Designing a minibinder against a DUF4440 domain-containing protein

The target was a DUF4440 domain-containing protein from Micrococcales.

Target sequence: MVGRMDDLTELAWRGEEALLSPGVRGSETRLRELLAPDFSEIGQSGRRWDRAEVVAALVDDIEADAEVRISERGARVISLDTVLLTYRLQFGGRTSLRSSLWRRTGESVQCFFHQGTPAARDTSSSDRISGNTLEP

Starting binder sequence: QEHRYTAAELEAEIARLRREARALRAEMRQLERESGGEVSLETQVRYYESLYEVQAKIIALKEELERVRAQ

A model of the two together, with the target as the first chain:
């Protein structure tokens, strides 16, 4: 039997992918299953949203046809019931870096925090030139 | 005093704001095409600022519409 911590990360990735899918993003019921009652988000403009606001915005979402690609996946289990996910998202012609916190809820998981930060596609190649290894 | 908006007036304003949001999206899609599928960070931030402001207005009006319909 897989351990609870392995199961948590797998459930969280499935939940994250579901939140990015058109079927789920267009369904208030499915969104409320995946977003915790205390959910909050810091949007790409810096605006803060609660669960009710995000659900209302997503069901009116007019970007349903945007291409979605996930890369640079990371996961860090931070407690017995909580995991941090990080990843790069391509959404149409836009790129962002994402973080989300997922918490076990019974046999399932719910997201209680999400943040997206806009990013340019070509920024990844310069890290070595900048000499960035001296600080933590 | 009476409330300022009927349900029909709220519905009409929500519809107008949805058209505004669609116009913002159409403009962004045009910019995406012009940039070969990649848009500058500044342009992305401006788009999300504009879109989120319209969405916040829609959300507030939807809450008022619920109150008006519930009495």
């Amino acid at each position: 039997m897989v351990g609870r911590m392995d199961d948590l990360t797998e459930l969280a990735w499935r939940g994250e992918e579901a939140l990015l899918s058109p079927g789920v993003r267009g369904s208030e019921t499915r969104l409320r299953e995946l977003l915790a009652p205390d959910f909050s988000e810091i949007g790409q403009s810096g605006r803060r949203w609660d669960r009710a606001e995000v659900v209302a915005a997503l069901v009116d979402d007019i970007e349903a046809d945007a291409e979605v690609r996930i890369s640079e996946r990371g996961a860090r289990v931070i407690s017995l019931d909580t995991v941090l996910l990080t990843y790069r998202l391509q959404f149409g012609g836009r790129t962002s870096l994402r973080s989300s916190l997922w918490r076990r809820t019974g046999e399932s998981v719910q997201c209680f925090f999400h943040q997206g930060t806009p990013a340019a596609r070509d920024t990844s190649s310069s890290d070595r030139i900048s000499g960035n290894t001296l600080e933590p | 005093q009476e409330h300022r908006y009927t349900a029909a007036e709220l519905e009409a304003e929500i519809a107008r704001l949805r058209r505004e949001a669609r116009a913002l999206r159409a403009e962004m899609r045009q910019l995406e095409r012009e940039s070969g599928g990649e848009v500058s960070l500044e342009t992305q931030v401006r788009y999300y600022e504009s879109l989120y402001e319209v969405q916040a207005k829609i959300i507030a009006l939807k809450e008022e519409l619920e109150r008006v319909r519930a009495q």

All structures and outcomes here were predicted by computation, and none was measured.

The first round changed binder residue 52, in the second helix, with Y52E. The variant was predicted to bind far more strongly than the starting design and became the running best. Tyr52 had rested against the target's Gly43, Ser45, Arg47 and Trp49. Glutamate kept these contacts except Arg47, and added hydrogen bonds to target Ser45 and the backbone of target Gln44. Binder Ala56 also settled against target Arg47 and Trp49. This spot probably suited a compact hydrogen-bond acceptor better than a bulky ring.

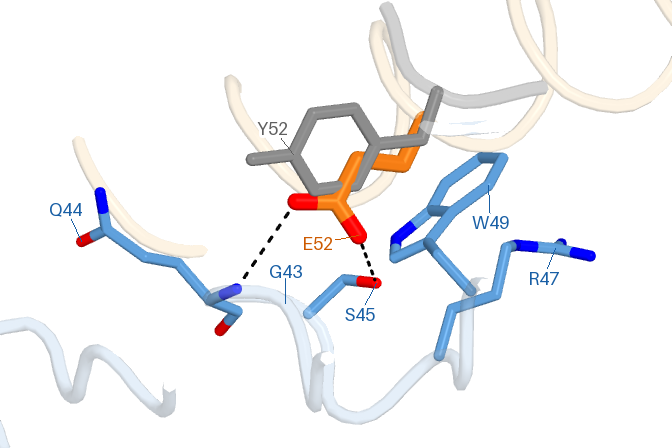
Y52E, with the old side chain in gray, the new one in orange, and target Gly43, Gln44, Ser45, Arg47 and Trp49 in blue. These views use one predicted model apiece and draw its polar contacts as dashes; the text goes by what most predictions agree on, which may be fewer bonds.

The second round paired R18T and E32D in the binder's first helix. Together they reduced predicted affinity, and neither was kept. Arg18 had formed a salt bridge with target Asp60, whereas the short threonine found no lasting partner. Asp32 still hydrogen-bonded to the backbone of target Gly93 but lacked glutamate's salt bridge to target Arg94. Other contacts slipped too, including the hydrogen bond from binder Gln44 to the backbone of target Thr95. Shorter side chains may have lacked reach, but the cost could not be assigned to either mutation.

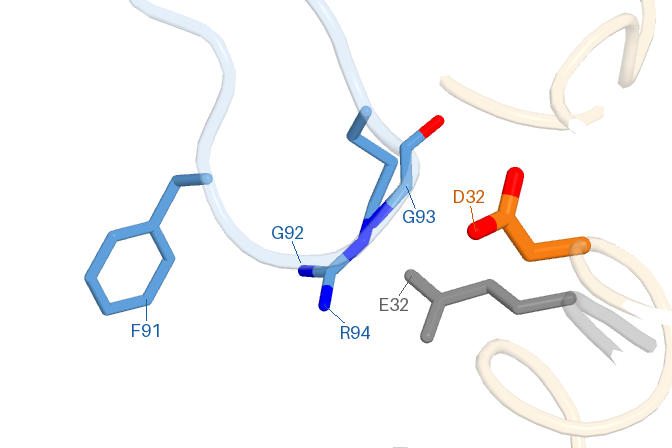
E32D beside target Phe91, Gly92, Gly93 and Arg94.

Round three combined A21L in the first helix with I59V in the second. In this variant the modelled association with the target was stronger, and both mutations were carried forward. Ala21 had only grazed target Asp61, and leucine packed against it. At position 59, the smaller valine gave up target Trp49, kept target Glu53 and picked up target Ala56 and Ala57. New hydrogen bonds included those from binder Val39 and Lys62 to the backbones of target Gly93 and Ala56, respectively. The pair plausibly improved the fit around the target's helix.

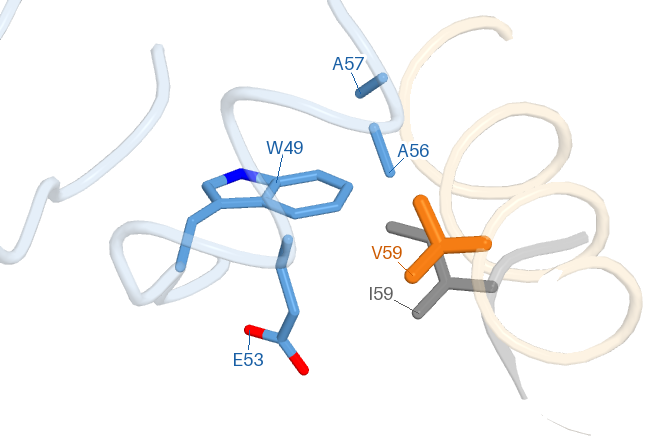
I59V among target Trp49, Glu53, Ala56 and Ala57.

Round four introduced E38N in the binder's loop and L51F in its second helix. The sequence was predicted to bind more loosely and was set aside. Asn38 lay against target Arg121 as glutamate had, while Phe51 lost leucine's faint contact with target Asp61. A hydrogen bond to target Gln44 passed from the binder's own Gln44 to its Tyr48. These small shifts did not clearly explain the decline.

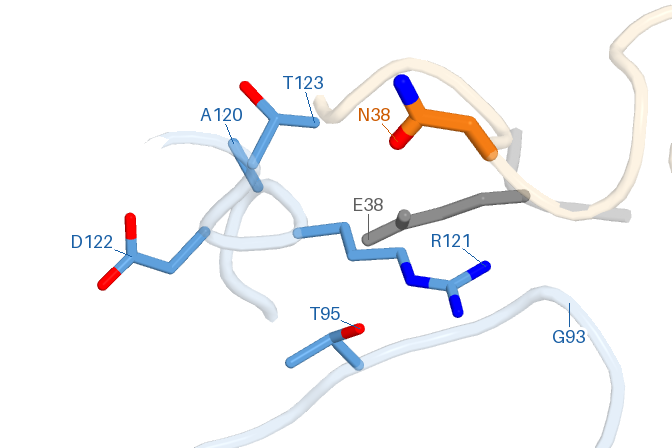
E38N near target Gly93, Thr95, Ala120, Arg121 and Asp122.

Round five tested E63D in the second helix. The variant seemed, in the prediction, to bind about as strongly as the running best, which stayed in place. Binder Glu63 had sat near the similarly negative target Glu53, and the shorter aspartate made no consistent target contact. Since withdrawing that charge brought no clear benefit, the repulsion was probably minor.

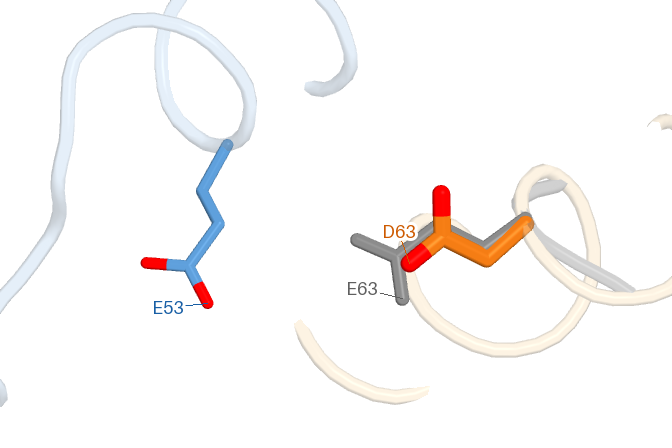
Binder mutation E63D and target Glu53.

Round six placed an aromatic residue in each helix, with M28W and V45Y. For the modelled complex this was an affinity-reducing change, and it was dropped. Trp28 kept methionine's contact with target Arg94 and extended to target Gly93, while Tyr45, like valine, lay on target Pro118. However, binder Glu32 lost its hydrogen bond to Gly93 and its salt bridge to Arg94, and binder Glu38 left target Arg121. One or both rings may have crowded this end of the interface.

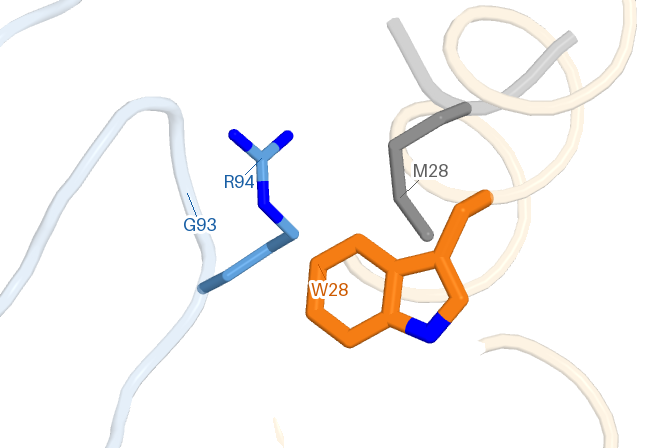
M28W beside target Gly93 and Arg94.

Round seven brought M28K in the first helix and Y48G in the second. Predicted binding was far weaker than in the running best, and the pair was discarded. Met28 and Tyr48 had both packed against target Arg94, with the tyrosine also hydrogen-bonding to it and touching target Gln44. The variant could not be placed reliably on the target, so its contacts were unknown. Lysine would put a positive charge near Arg94, and glycine would remove the ring and tend to destabilize the helix. Either could have contributed.

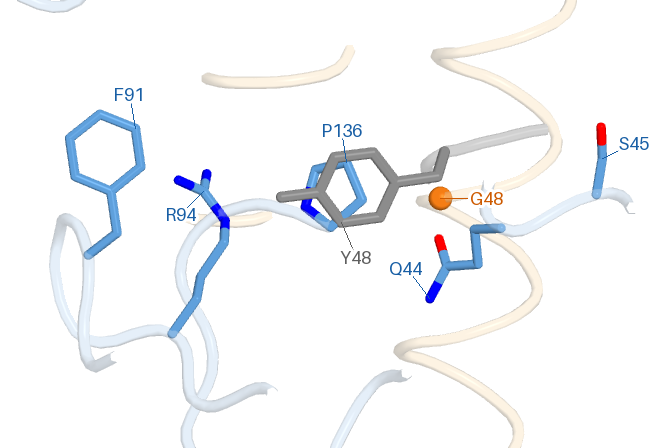
Y48G with target Gln44, Ser45, Phe91 and Arg94.

Round eight made I58R and E63R in the second helix. This sequence bound more tightly in the prediction and became the running best. Ile58 had scarcely reached target Asp60. Arg58 formed a salt bridge with it, lay against target Asp61 and hydrogen-bonded to the backbone of target Ala57. Arg63 had no regular partner, although it removed the negative charge near target Glu53. A long, positive side chain suited the acidic loop, and the neutral E63D result made Arg58 the likelier contributor, but neither arginine was tested alone. Elsewhere, binder Glu52 gained a hydrogen bond to target Trp49, and binder Gln44 exchanged its bond to target Gln44 for one to the backbone of target Ala119.

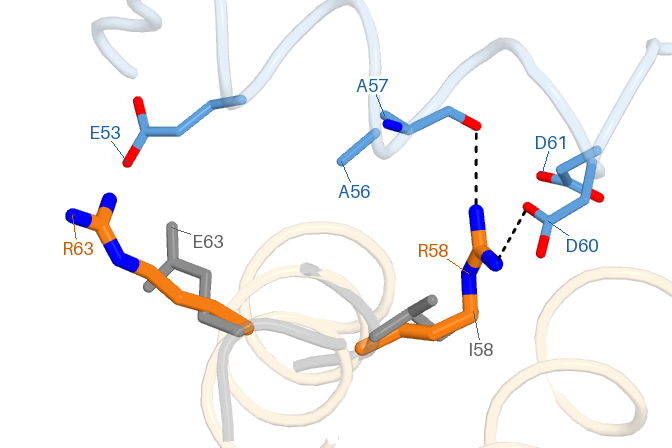
I58R and E63R with target Glu53, Ala56, Ala57, Asp60 and Asp61.

Round nine returned to the binder's loop with E38L. The variant appeared to match the running best in computed binding strength and was not adopted. Leucine preserved the contact with target Arg121 and added one with target Gly93. Glutamate, asparagine and leucine had now all packed against that arginine, suggesting that the contact did not require a negative charge.

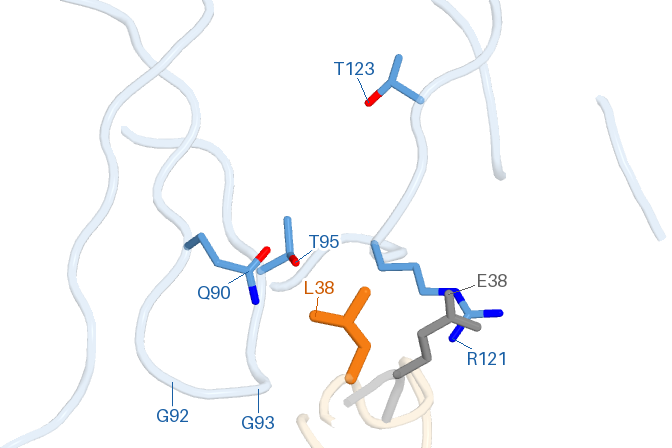
E38L near target Gly92, Gly93, Thr95 and Arg121.

Round ten joined E32H in the first helix to L41F in the second. The change was neutral for predicted affinity, so the running best stood. His32 retained the hydrogen bond to the backbone of target Gly93 without the salt bridge to target Arg94. Phe41 stayed on target Pro118 but left target Ala119, while binder Gln44 and Tyr48 replaced binder Val45 against that proline. Either the salt bridge mattered little or the rearranged packing made up for it.

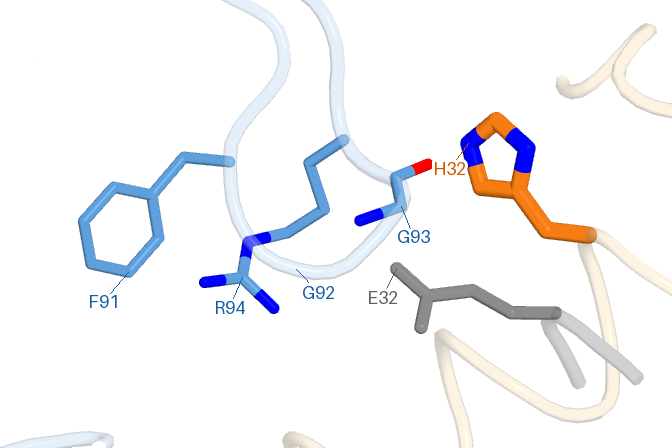
E32H beside target Phe91, Gly92, Gly93 and Arg94.

Round eleven tried Q44T in the binder's second helix. The modelled interaction was about as strong as in the running best, and glutamine stayed. It had leaned on target Arg94 and hydrogen-bonded to the backbones of target Thr95 and Ala119, whereas threonine merely brushed target Arg94 and Pro118. Those bonds may have offered little net gain, as often happens when water can satisfy the same groups.

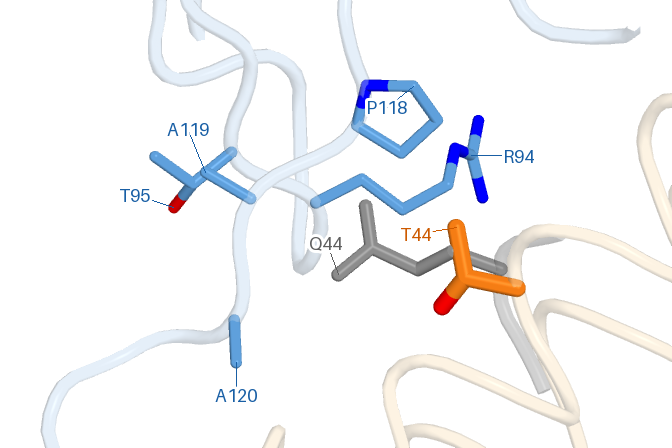
Binder mutation Q44T with target Arg94, Thr95, Pro118 and Ala119.

Round twelve altered the second helix with Q55V and K62Y. The sequence was expected to bind far more loosely and was rejected. Gln55 had hydrogen-bonded to target Asp61 and the backbone of target Ala57, while valine offered only packing, against target Trp49 and Ala57. Lys62 had made a salt bridge to target Asp60 and a hydrogen bond to the backbone of target Ala56. Tyrosine traded these for packing and a hydrogen bond at Asp60. Losing polar and charged partners for the acidic loop was a likely cause, though each mutation's share was unknown.

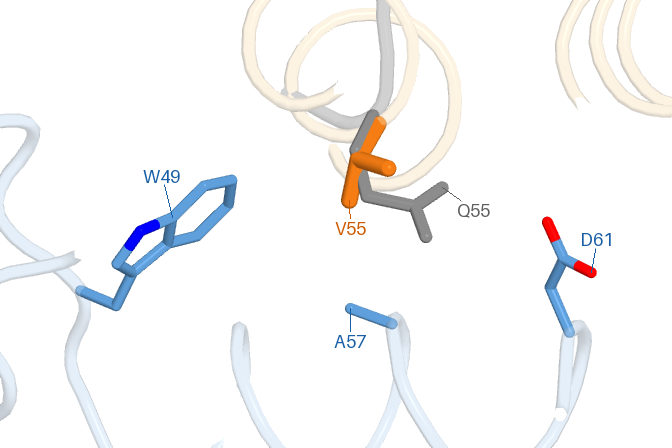
Q55V among target Trp49, Ala57 and Asp61.

Round thirteen combined E32K in the first helix with V39S in the loop. The prediction suggested about the same binding strength as the running best, and neither was retained. Lys32 kept the contacts with target Gly93 and formed a salt bridge with target Asp122 in place of Arg94. Ser39 lost valine's backbone hydrogen bond to Gly93 and only skimmed target Ala120. The charge reversal may have been tolerated because an acidic partner lay within reach.

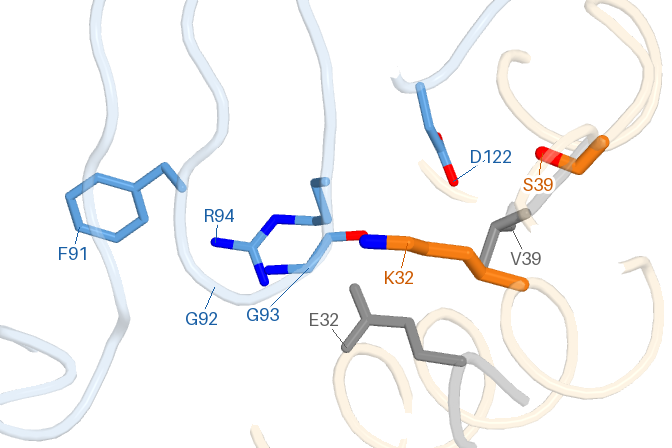
E32K and V39S with target Gly93, Arg94 and Asp122.

Round fourteen applied E32L and Q44A, one in each binder helix. In the computed complex the pair was affinity-neutral, leaving the running best unchanged. Leucine still packed against target Gly93 but could form neither glutamate's hydrogen bond nor its salt bridge. Alanine gave up glutamine's hydrogen bonds and lightly touched target Pro118. This supported the inference that the polar contacts of both side chains were dispensable.

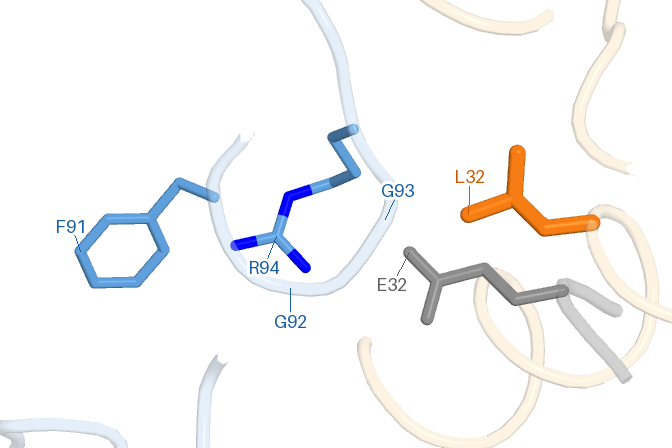
E32L beside target Phe91, Gly92, Gly93 and Arg94.

Round fifteen put a methionine in each binder helix, with R29M and E53M. The predicted hold on the target was about as firm as before, and the mutations were not kept. Arg29 had made glancing contact with target Ala64, which methionine did not maintain. Binder residue 53 only just reached target Arg47 in either form. Both positions seemed peripheral to the interface.

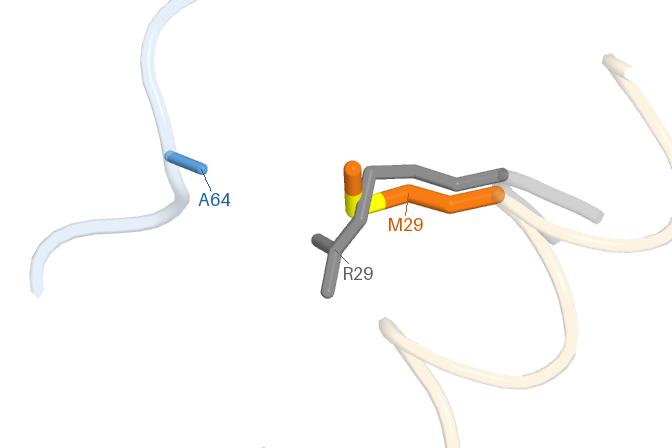
R29M and target Ala64.

Round sixteen paired E32L with K62H. This sequence was computed to bind more loosely and was set aside. Leu32 again simply rested on target Gly93. His62 lost lysine's salt bridge to target Asp60 and its hydrogen bond to the backbone of target Ala56, which it now hardly reached. Because E32L had been tolerated alongside Q44A, suspicion fell on histidine, which is shorter than lysine and usually uncharged. That reading also fitted the decline of the variant carrying K62Y.

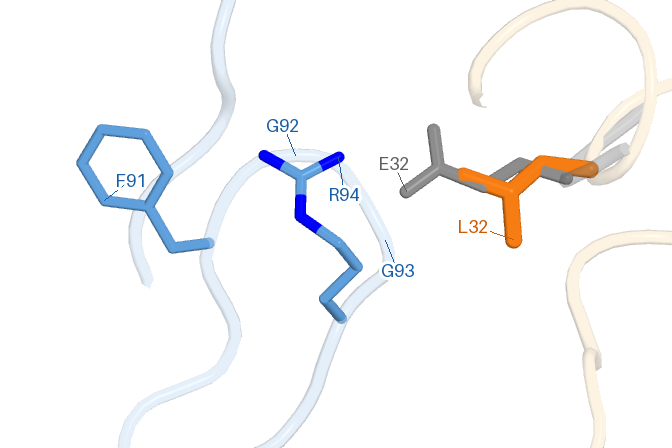
E32L with target residues Phe91 through Arg94.

Round seventeen made R25K in the first helix and E52F in the second. The variant was predicted to bind far less strongly than the running best and was discarded. Lys25 preserved arginine's salt bridge with target Asp61 and its packing against target Glu63. Phe52 lay against target Gly43, Gln44, Ser45 and Trp49 but made none of glutamate's hydrogen bonds, and binder Ala56 came away from Trp49. Although R25K could not be excluded, the poor showing of tyrosine at position 52 pointed to the ring as the likelier cause.

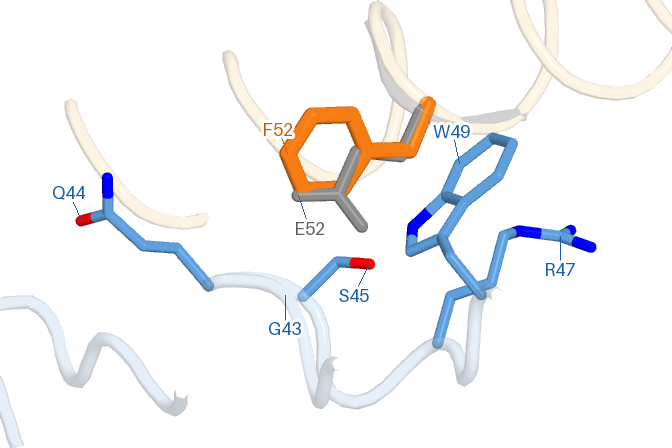
E52F among target Gly43, Gln44, Ser45, Arg47 and Trp49.

The best design overall came from round eight. It carried A21L, Y52E, I58R, I59V and E63R, ranked far above the start, and had a confidently predicted interface.

Final binder sequence: QEHRYTAAELEAEIARLRRELRALRAEMRQLERESGGEVSLETQVRYYESLEEVQAKRVALKRELERVRAQ

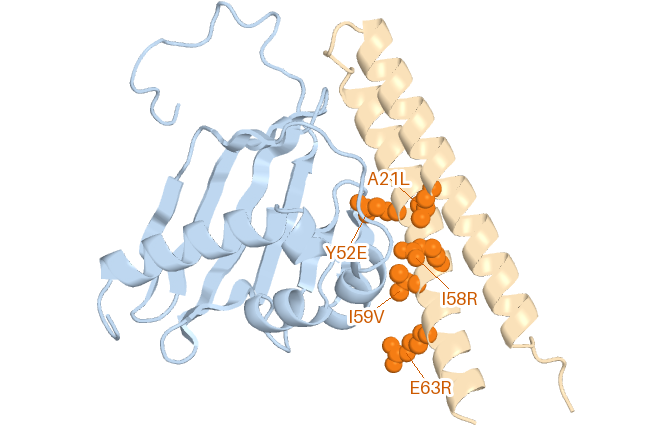
The whole final complex, with the target in pale blue, the binder in pale orange and side chains that differ from the start as orange spheres.

The predictions favored a binder that met the target's polar groups along its second helix. The clearest preference was for glutamate at binder position 52, accepting hydrogen bonds from target Ser45, Trp49 and the Gln44 backbone. Opposite target Asp60 and Asp61, the favored designs offered long, positive side chains, Arg58 and Lys62, with polar Gln55 nearby and Arg18 and Arg25 reaching from the first helix. Binder Leu21 and Val59 were favored as a packing pair, and binder Met28 and Tyr48 appeared worth keeping against target Arg94. Apart from position 52, these preferences rested on paired mutations.

Binder positions 29, 32, 38, 39, 41, 44, 53 and 63 each accepted at least one substitution with little change in predicted affinity. The predictions disfavored an aromatic ring at binder position 52, along with variants that stripped charged or polar partners from the target's acidic loop, put large rings at binder positions 28 and 45 together, or combined lysine at 28 with glycine at 48.